Designing a minibinder for a Bradyrhizobium LysR family transcriptional regulator

The target is a LysR family transcriptional regulator from Bradyrhizobium, possibly one domain of it.

Target sequence: MLRALNLPIESIRTVVAISETGSLTKAASKLGLSQPAVTAQVKRLQGLIGGQLFVKTPNGTTVTSLGELVLRQVRIILEANDQMLRLAGHGNATVHRVGLSNFFAQGLLERAGSDDFSDLFICADHSSTIRKGLIEGYIDVACIFRYGRRFRSFKNCP

Starting binder sequence: DDDYYEVLIQARNARGDEQQLGRLIVDEDGEIIESEVSGNVDEYLSIFKLLPAVAFDFLSSLGVKSLEIFDEDGKLLVAASSDDDDD

Co-folded model of the target and the binder:
């Protein structure tokens, strides 16, 4: 018997905020929620997943081994959610996800760090991987390098 | 049959349609044999500022002496050149 479980997007955003701040209280402030609301959302998500994502330490809240695996997938879901809203015109600025062929990676490392690039999410990979990411919607802009052989055209003969 | 190097800048718009923002083809001798910029350059301006700085070192290693990018109105957006005049 196959059962479908739906993960609530607001709980997913909440656990990402907790992982970023290290604190339920700080995550609540960042999200404009009460701390009891944040706690309830975390408990709900953990119940659906079937395990704890966070543990308390003397220095705050840290992520469990299961939490690390889950958060990797949750960030992908949130990115897709936020991209859908940007396509509909929501949001204050366009963030472009840029894929670069590996041939450009060294030049990028030597010249990156300017605030002019703060509106870009940049990754480097093989051109075929970057192209696939563009087709599938994970990359908005691709800069691809290719080596090839070109046959001459004879159409210019009089 | 000639070997060549090709740099492509490609984007996917909000409807999921692909468009090619730019194409540069360089032959074995470093001669630019095709160059083209199209689409909405203003929307992708940060990318066009990034790519010449990053790509030109690699392109210069192929023999390219200079690169200029113009917008749809013919206004110069970016210029890069090798600095060989100090010899």
């Amino acid at each position: 018997m196959l059962r479908a479980l739906n993960l609530p997007i607001e709980s997913i955003r909440t656990v990402v905020a907790i992982s970023e701040t290290g604190s339920l209280t700080k995550a609540a402030s960042k999200l404009g929620l009460s701390q009891p609301a944040v706690t309830a959302q975390v408990k709900r998500l953990q119940g659906l997943i079937g395990g704890q994502l966070f543990v308390k330490t003397p220095n705050g809240t840290t992520v469990t081994s299961l939490g690390e695996l889950v958060l990797r997938q949750v960030r992908i879901i949130l990115e897709a959610n936020d991209q859908m809203l940007r396509l509909a015109g929501h949001g204050n600025a366009t963030v472009h996800r840029v894929g670069l062929s590996n041939f450009f990676a060294q030049g990028l490392l030597e010249r990156a760090g300017s605030d002019d690039f703060s509106d870009l999410f940049i990754c480097a990979d093989h051109s075929s991987t970057i192209r696939k990411g563009l087709i599938e919607g994970y990359i908005d802009v691709a800069c691809i390098f290719r080596y090839g052989r070109r046959f001459r055209s004879f159409k210019n003969c009089p | 049959d000639d070997d060549y190097y090709e740099v492509l800048i490609q984007a996917r718009n909000a409807r999921g349609d692909e468009q090619q923002l730019g194409r540069l083809i360089v032959d074995e001798d470093g001669e630019i044999i095709e160059s083209e910029v199209s689409g909405n350059v203003d929307e992708y301006l940060s990318i066009f500022k990034l790519l010449p700085a990053v790509a030109f070192d690699f392109l210069s290693s192929l023999g390219v002496k200079s690169l200029e990018i113009f917008d749809e109105d013919g206004k110069l957006l970016v210029a890069a050149s090798s600095d060989d005049d100090d010899d």

All structures and outcomes here are computed predictions, and none has been tested by experiment.

What do Y5D, E6Y and A55P do to the starting binder? They are predicted to be severely damaging. Originally, Y5 packs against target F145 and Y147, E6 forms a salt bridge with target R146, and A55 touches target F104. The variant has no reliable bound structure, plausibly because it gives up an aromatic ring and a charge pair while putting proline into a helix.

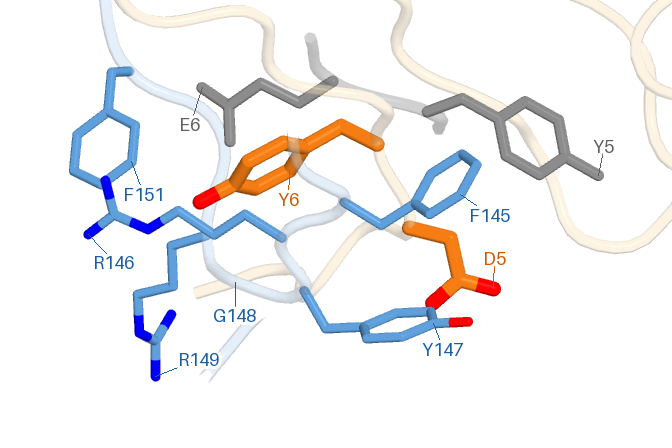
E6Y and Y5D near target F145, R146 and Y147, with old side chains gray, new ones orange and target residues blue. These views use one predicted model apiece and draw its polar contacts as dashes; some don't hold up in repeat predictions, and the text doesn't count them.

How does the starting design respond to Y5F, Q10E, V54A and D57E? Predicted affinity falls. Binder Q10 normally hydrogen-bonds to target R131, V54 rests on target G107 and L108, and D57 pairs with target R111. Alanine may leave a gap at position 54, but the variant's placement is uncertain and no mutation can be singled out.

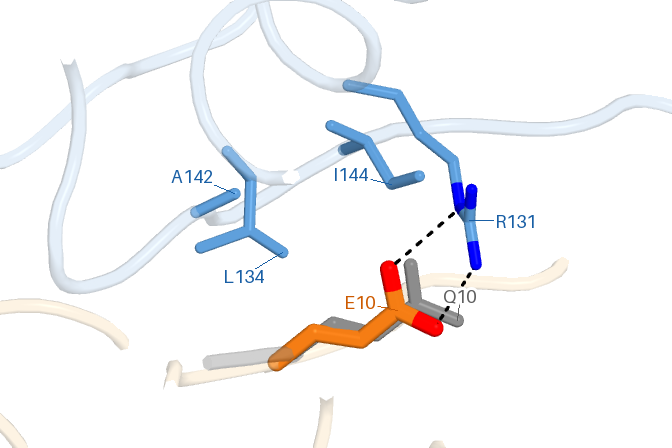
Q10E with target R131, L134, A142 and I144.

What about E6I, E18D, S46N and L51A? This set is predicted to destabilize the complex greatly, leaving no dependable docking. Isoleucine cannot keep E6's salt bridge to target R146, aspartate shortens E18's reach toward target R131, and alanine trims the side chain that meets target C143. Binder S46 has no steady contact to lose.

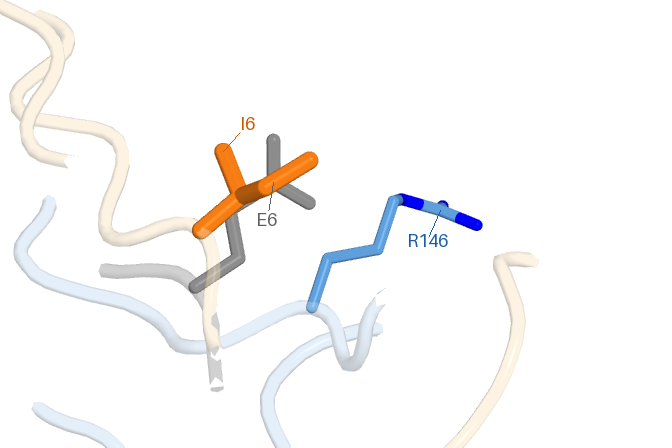
E6I beside target R146.

How do E6L and E43M fare? They are predicted to impair binding sharply, and the binder cannot be placed with confidence. Binder E43 only grazes target H96, so the lost charge pair with target R146 is the likelier cause. All three replacements of E6 accompany large losses, though none is tested alone.

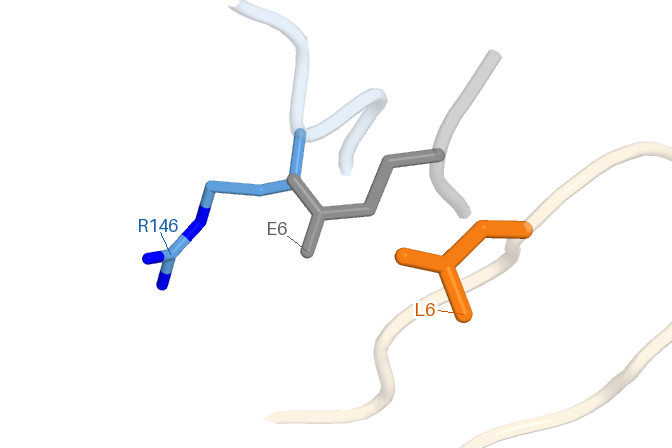
E6L beside target R146.

What follows from Q10M and A53D? Predicted affinity drops steeply, with no trustworthy bound model. Methionine cannot reproduce Q10's hydrogen bond to target R131. Binder A53 bonds to target R111 through its backbone, and aspartate there might weaken the helix or add unwelcome charge near target E110.

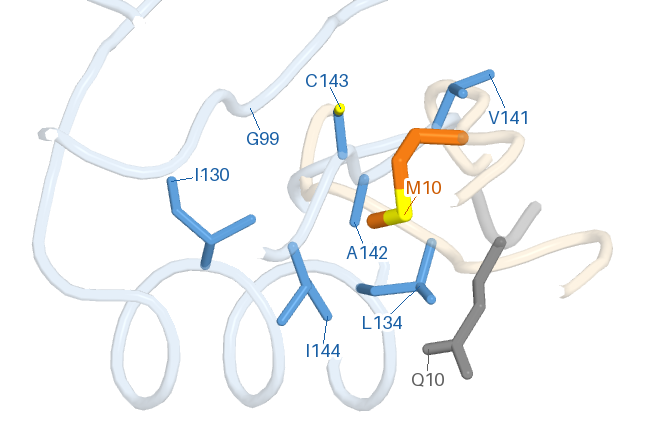
Q10M overlaid on the earlier design's pose, near target L134, A142 and I144.

What is the effect of D1S with V54I? The pair is predicted to improve binding, and this variant becomes the current lead. Serine gives up D1's packing on target R149 and F151. Isoleucine keeps the contacts with target G107 and L108 and also reaches L100, while binder L62 gains target F145. The extra carbon probably fills the hydrophobic surface better, although the two mutations are not separated.

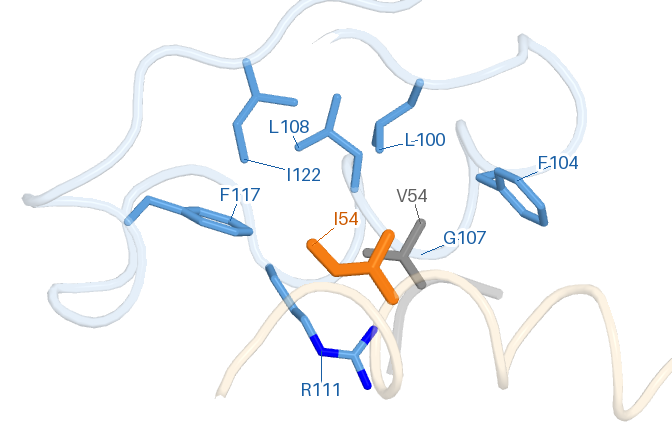
V54I among target L100, F104, G107, L108 and F117.

How does the current lead take L8F, I9E, R15F and A55M? They are predicted to be highly damaging, and no clear binding mode emerges. Binder L8 pairs its backbone with target I144, I9 lies lightly against target V141 to C143, and R15 hardly touches the target. Glutamate at 9 may bury a charge, and methionine may crowd the spot where A55 meets target F104.

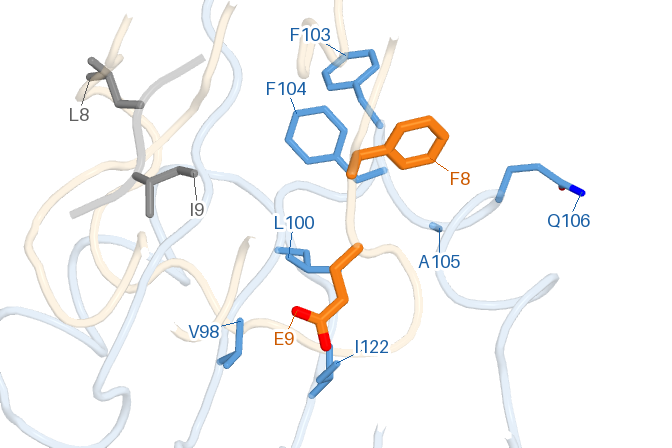
L8F and I9E superimposed on the earlier design's pose, with target V98, L100, F103 and F104.

What happens with D3G, S60T and E72L? The variant is predicted to impair binding. D3 hydrogen-bonds to target Y147 and forms a salt bridge with R149, whereas glycine merely brushes them. Positions 60 and 72 make no steady contact before or after. Binder E28 picks up target Y147, but D57 loses its salt bridge to target R111, so fewer charge pairs may explain the decline.

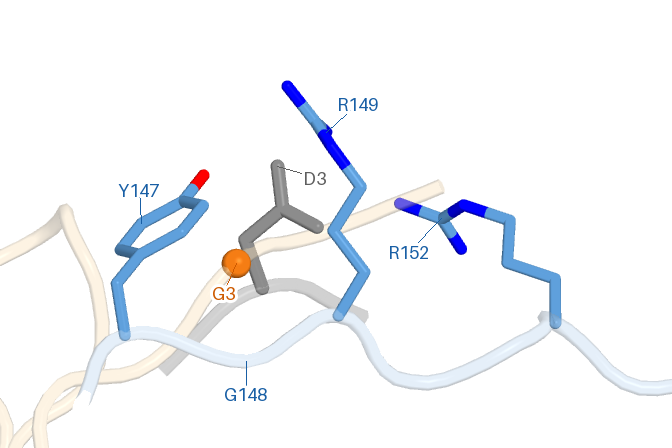
D3G near target Y147, G148 and R149.

Where do R12V, I33L and I47F take the design? Predicted affinity falls a long way, and the binder's position becomes uncertain. R12 lies along target L134 and I135, which short, branched valine may not reach. Phenylalanine could be too bulky where I47 meets target V141, while binder I33 has only a faint contact with target R150.

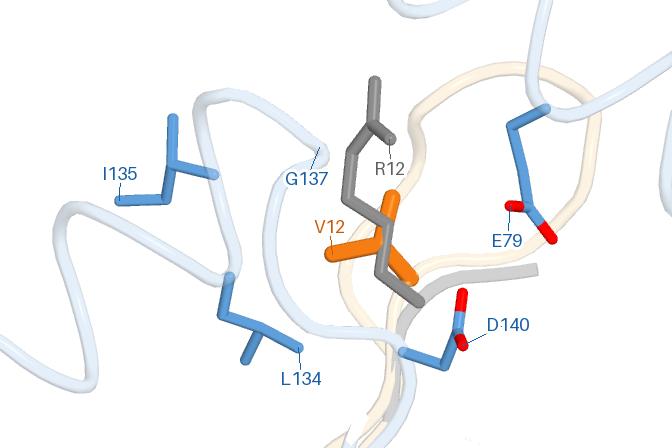
R12V with target L134, I135, G137 and D140.

What comes of Q10E, I47T and L50R? Together they are predicted to stabilize the complex, and all three pass into the current lead. E10 turns the hydrogen bond with target R131 into a salt bridge and packs on target L134. T47 keeps target V141, touches L120 and hydrogen-bonds to H96. Like leucine, R50 packs on target F117 and L120, but its charged tip adds a salt bridge to D119 and a bond to the D116 backbone.

Polar partners gained without sacrificing packing probably explain the result. Q10E also appears in an earlier losing variant, so its own contribution remains unsettled.

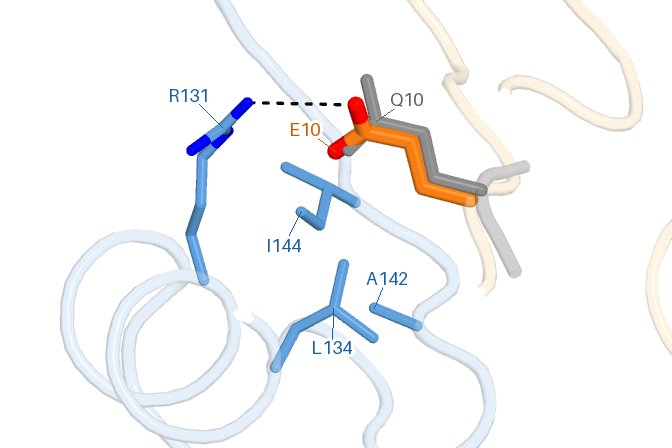
Q10E alongside target R131, L134, A142 and I144.

How do S1Q, Y4E, L51S and I54L compare with the current lead? They are predicted to destabilize the complex badly, yielding no credible bound arrangement. Binder S1 has no steady contact, but Y4 packs along target G148 to R150, and L51 against target V98 and C143. Polar replacements probably strip away that packing, and leucine may fit differently where I54 meets target F104, G107, L108 and F117.

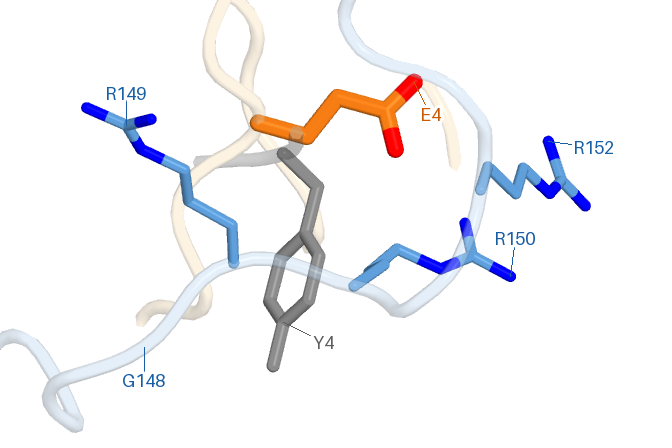
Y4E beside target G148, R149, R150 and R152.

What do N13Y, E28M, E34W and I54N bring? Predicted affinity plunges, and the docking is unresolved. Binder positions 13, 28 and 34 make little or no contact in the current lead. I54N is therefore the main suspect, since it offers a polar amide to the nonpolar patch around target L108 and F117.

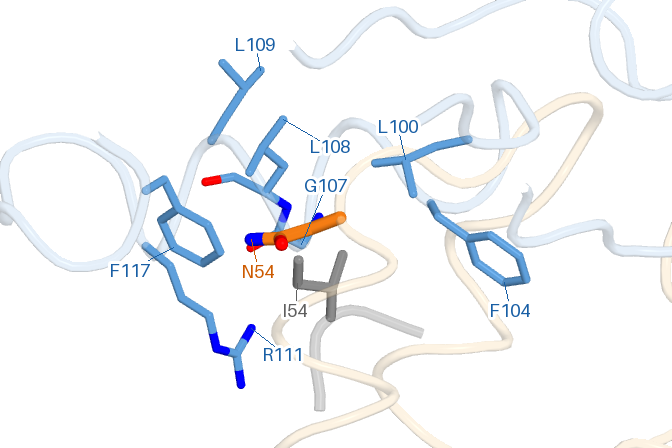
I54N laid onto the earlier design's pose, among target F104, G107, L108 and F117.

How does the binder respond to E43P with S60T? The combination is predicted to be very damaging, with no convincing model of the complex. In the current lead, E43 hydrogen-bonds to target Q83, while S60 has no steady partner. Proline removes that bond and may distort the binder's helix.

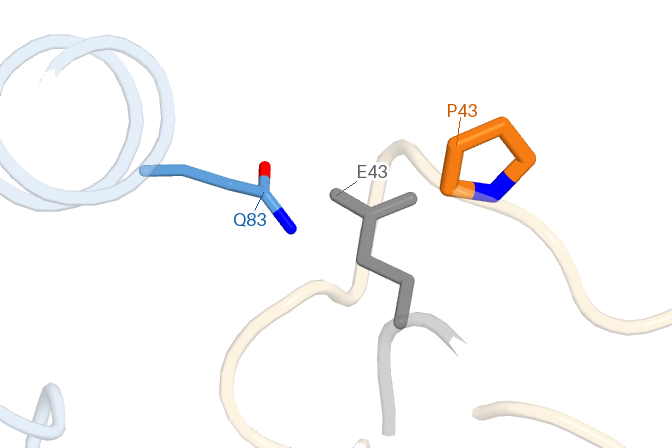
E43P placed on the earlier design's pose, next to target Q83.

What is the result of V7I, Y44F and T47L? They are predicted to impair binding heavily. I7 still packs on target F104, but F44 loses the tyrosine's contacts with target H96 and V141. L47 touches both of those residues yet cannot make threonine's hydrogen bond to H96. Binder I9, E10 and L51 also lose contacts, suggesting a looser fit despite new packing between A53 and target R111.

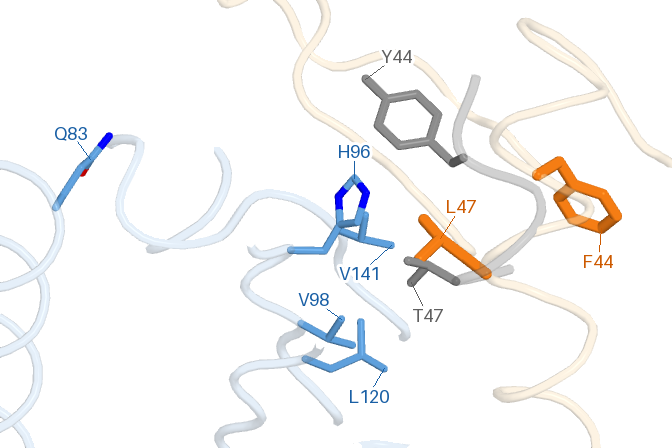
T47L and Y44F near target H96, V98, L120 and V141.

What changes with R15D, P52A, F58S and E68R? Predicted affinity rises, and all four are kept. Of these positions, only 58 steadily touches the target. F58 packs on target F103, F104 and F145, whereas serine keeps the first two and hydrogen-bonds to the backbone of F103 and G107. Binder L62, A53 and E18 gain packing on target F103, R111 and L134, respectively, while L51 loses target C143. Serine may let the helix settle closer, and replacing P52 may steady it, but neither effect is isolated.

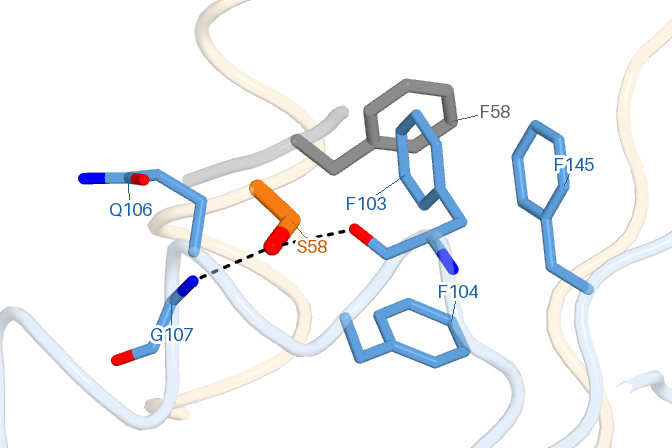
F58S among target F103, F104, G107 and F145.

This variant is the best design overall and is predicted to bind far better than the start. It carries D1S, Q10E, R15D, I47T, L50R, P52A, V54I, F58S and E68R.

Final binder sequence: SDDYYEVLIEARNADGDEQQLGRLIVDEDGEIIESEVSGNVDEYLSTFKRLAAIAFDSLSSLGVKSLRIFDEDGKLLVAASSDDDDD

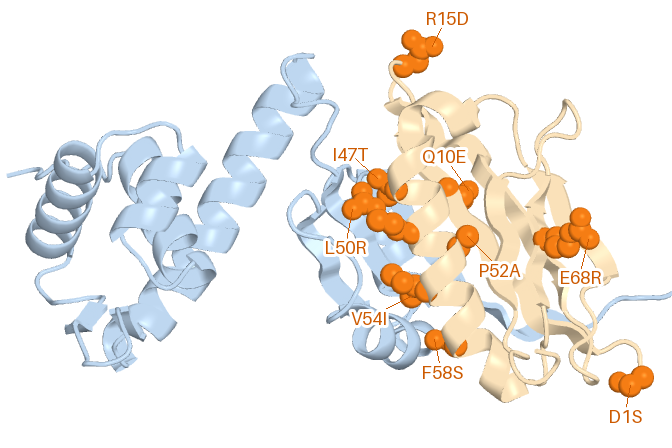
The whole final complex, with the target pale blue, the binder pale orange and side chains that differ from the start as orange spheres.

What does this target want from a binder? The predictions favor a strand whose backbone pairs with the target between D140 and R150, with acidic side chains at binder positions 3, 6 and 10 facing target R149, R146 and R131. They also favor keeping aromatic Y4 and Y5, nonpolar V7 and I9, and the long R12.

On the binder's helix, the predictions favor hydrophobic L51, I54 and L62 and a small A55 against target V98, F103, F104, L108 and F117. Around these, they favor Y44 and a small hydrogen-bonding T47 at target H96, R50 at target D119, D57 at target R111, and S58 against the target backbone.

The predictions argue against removing the strand's charge pairs, making positions 51 or 54 small or polar, enlarging position 47, or adding proline to the helix. Because every variant combines mutations, these preferences are inferences from the overall pattern.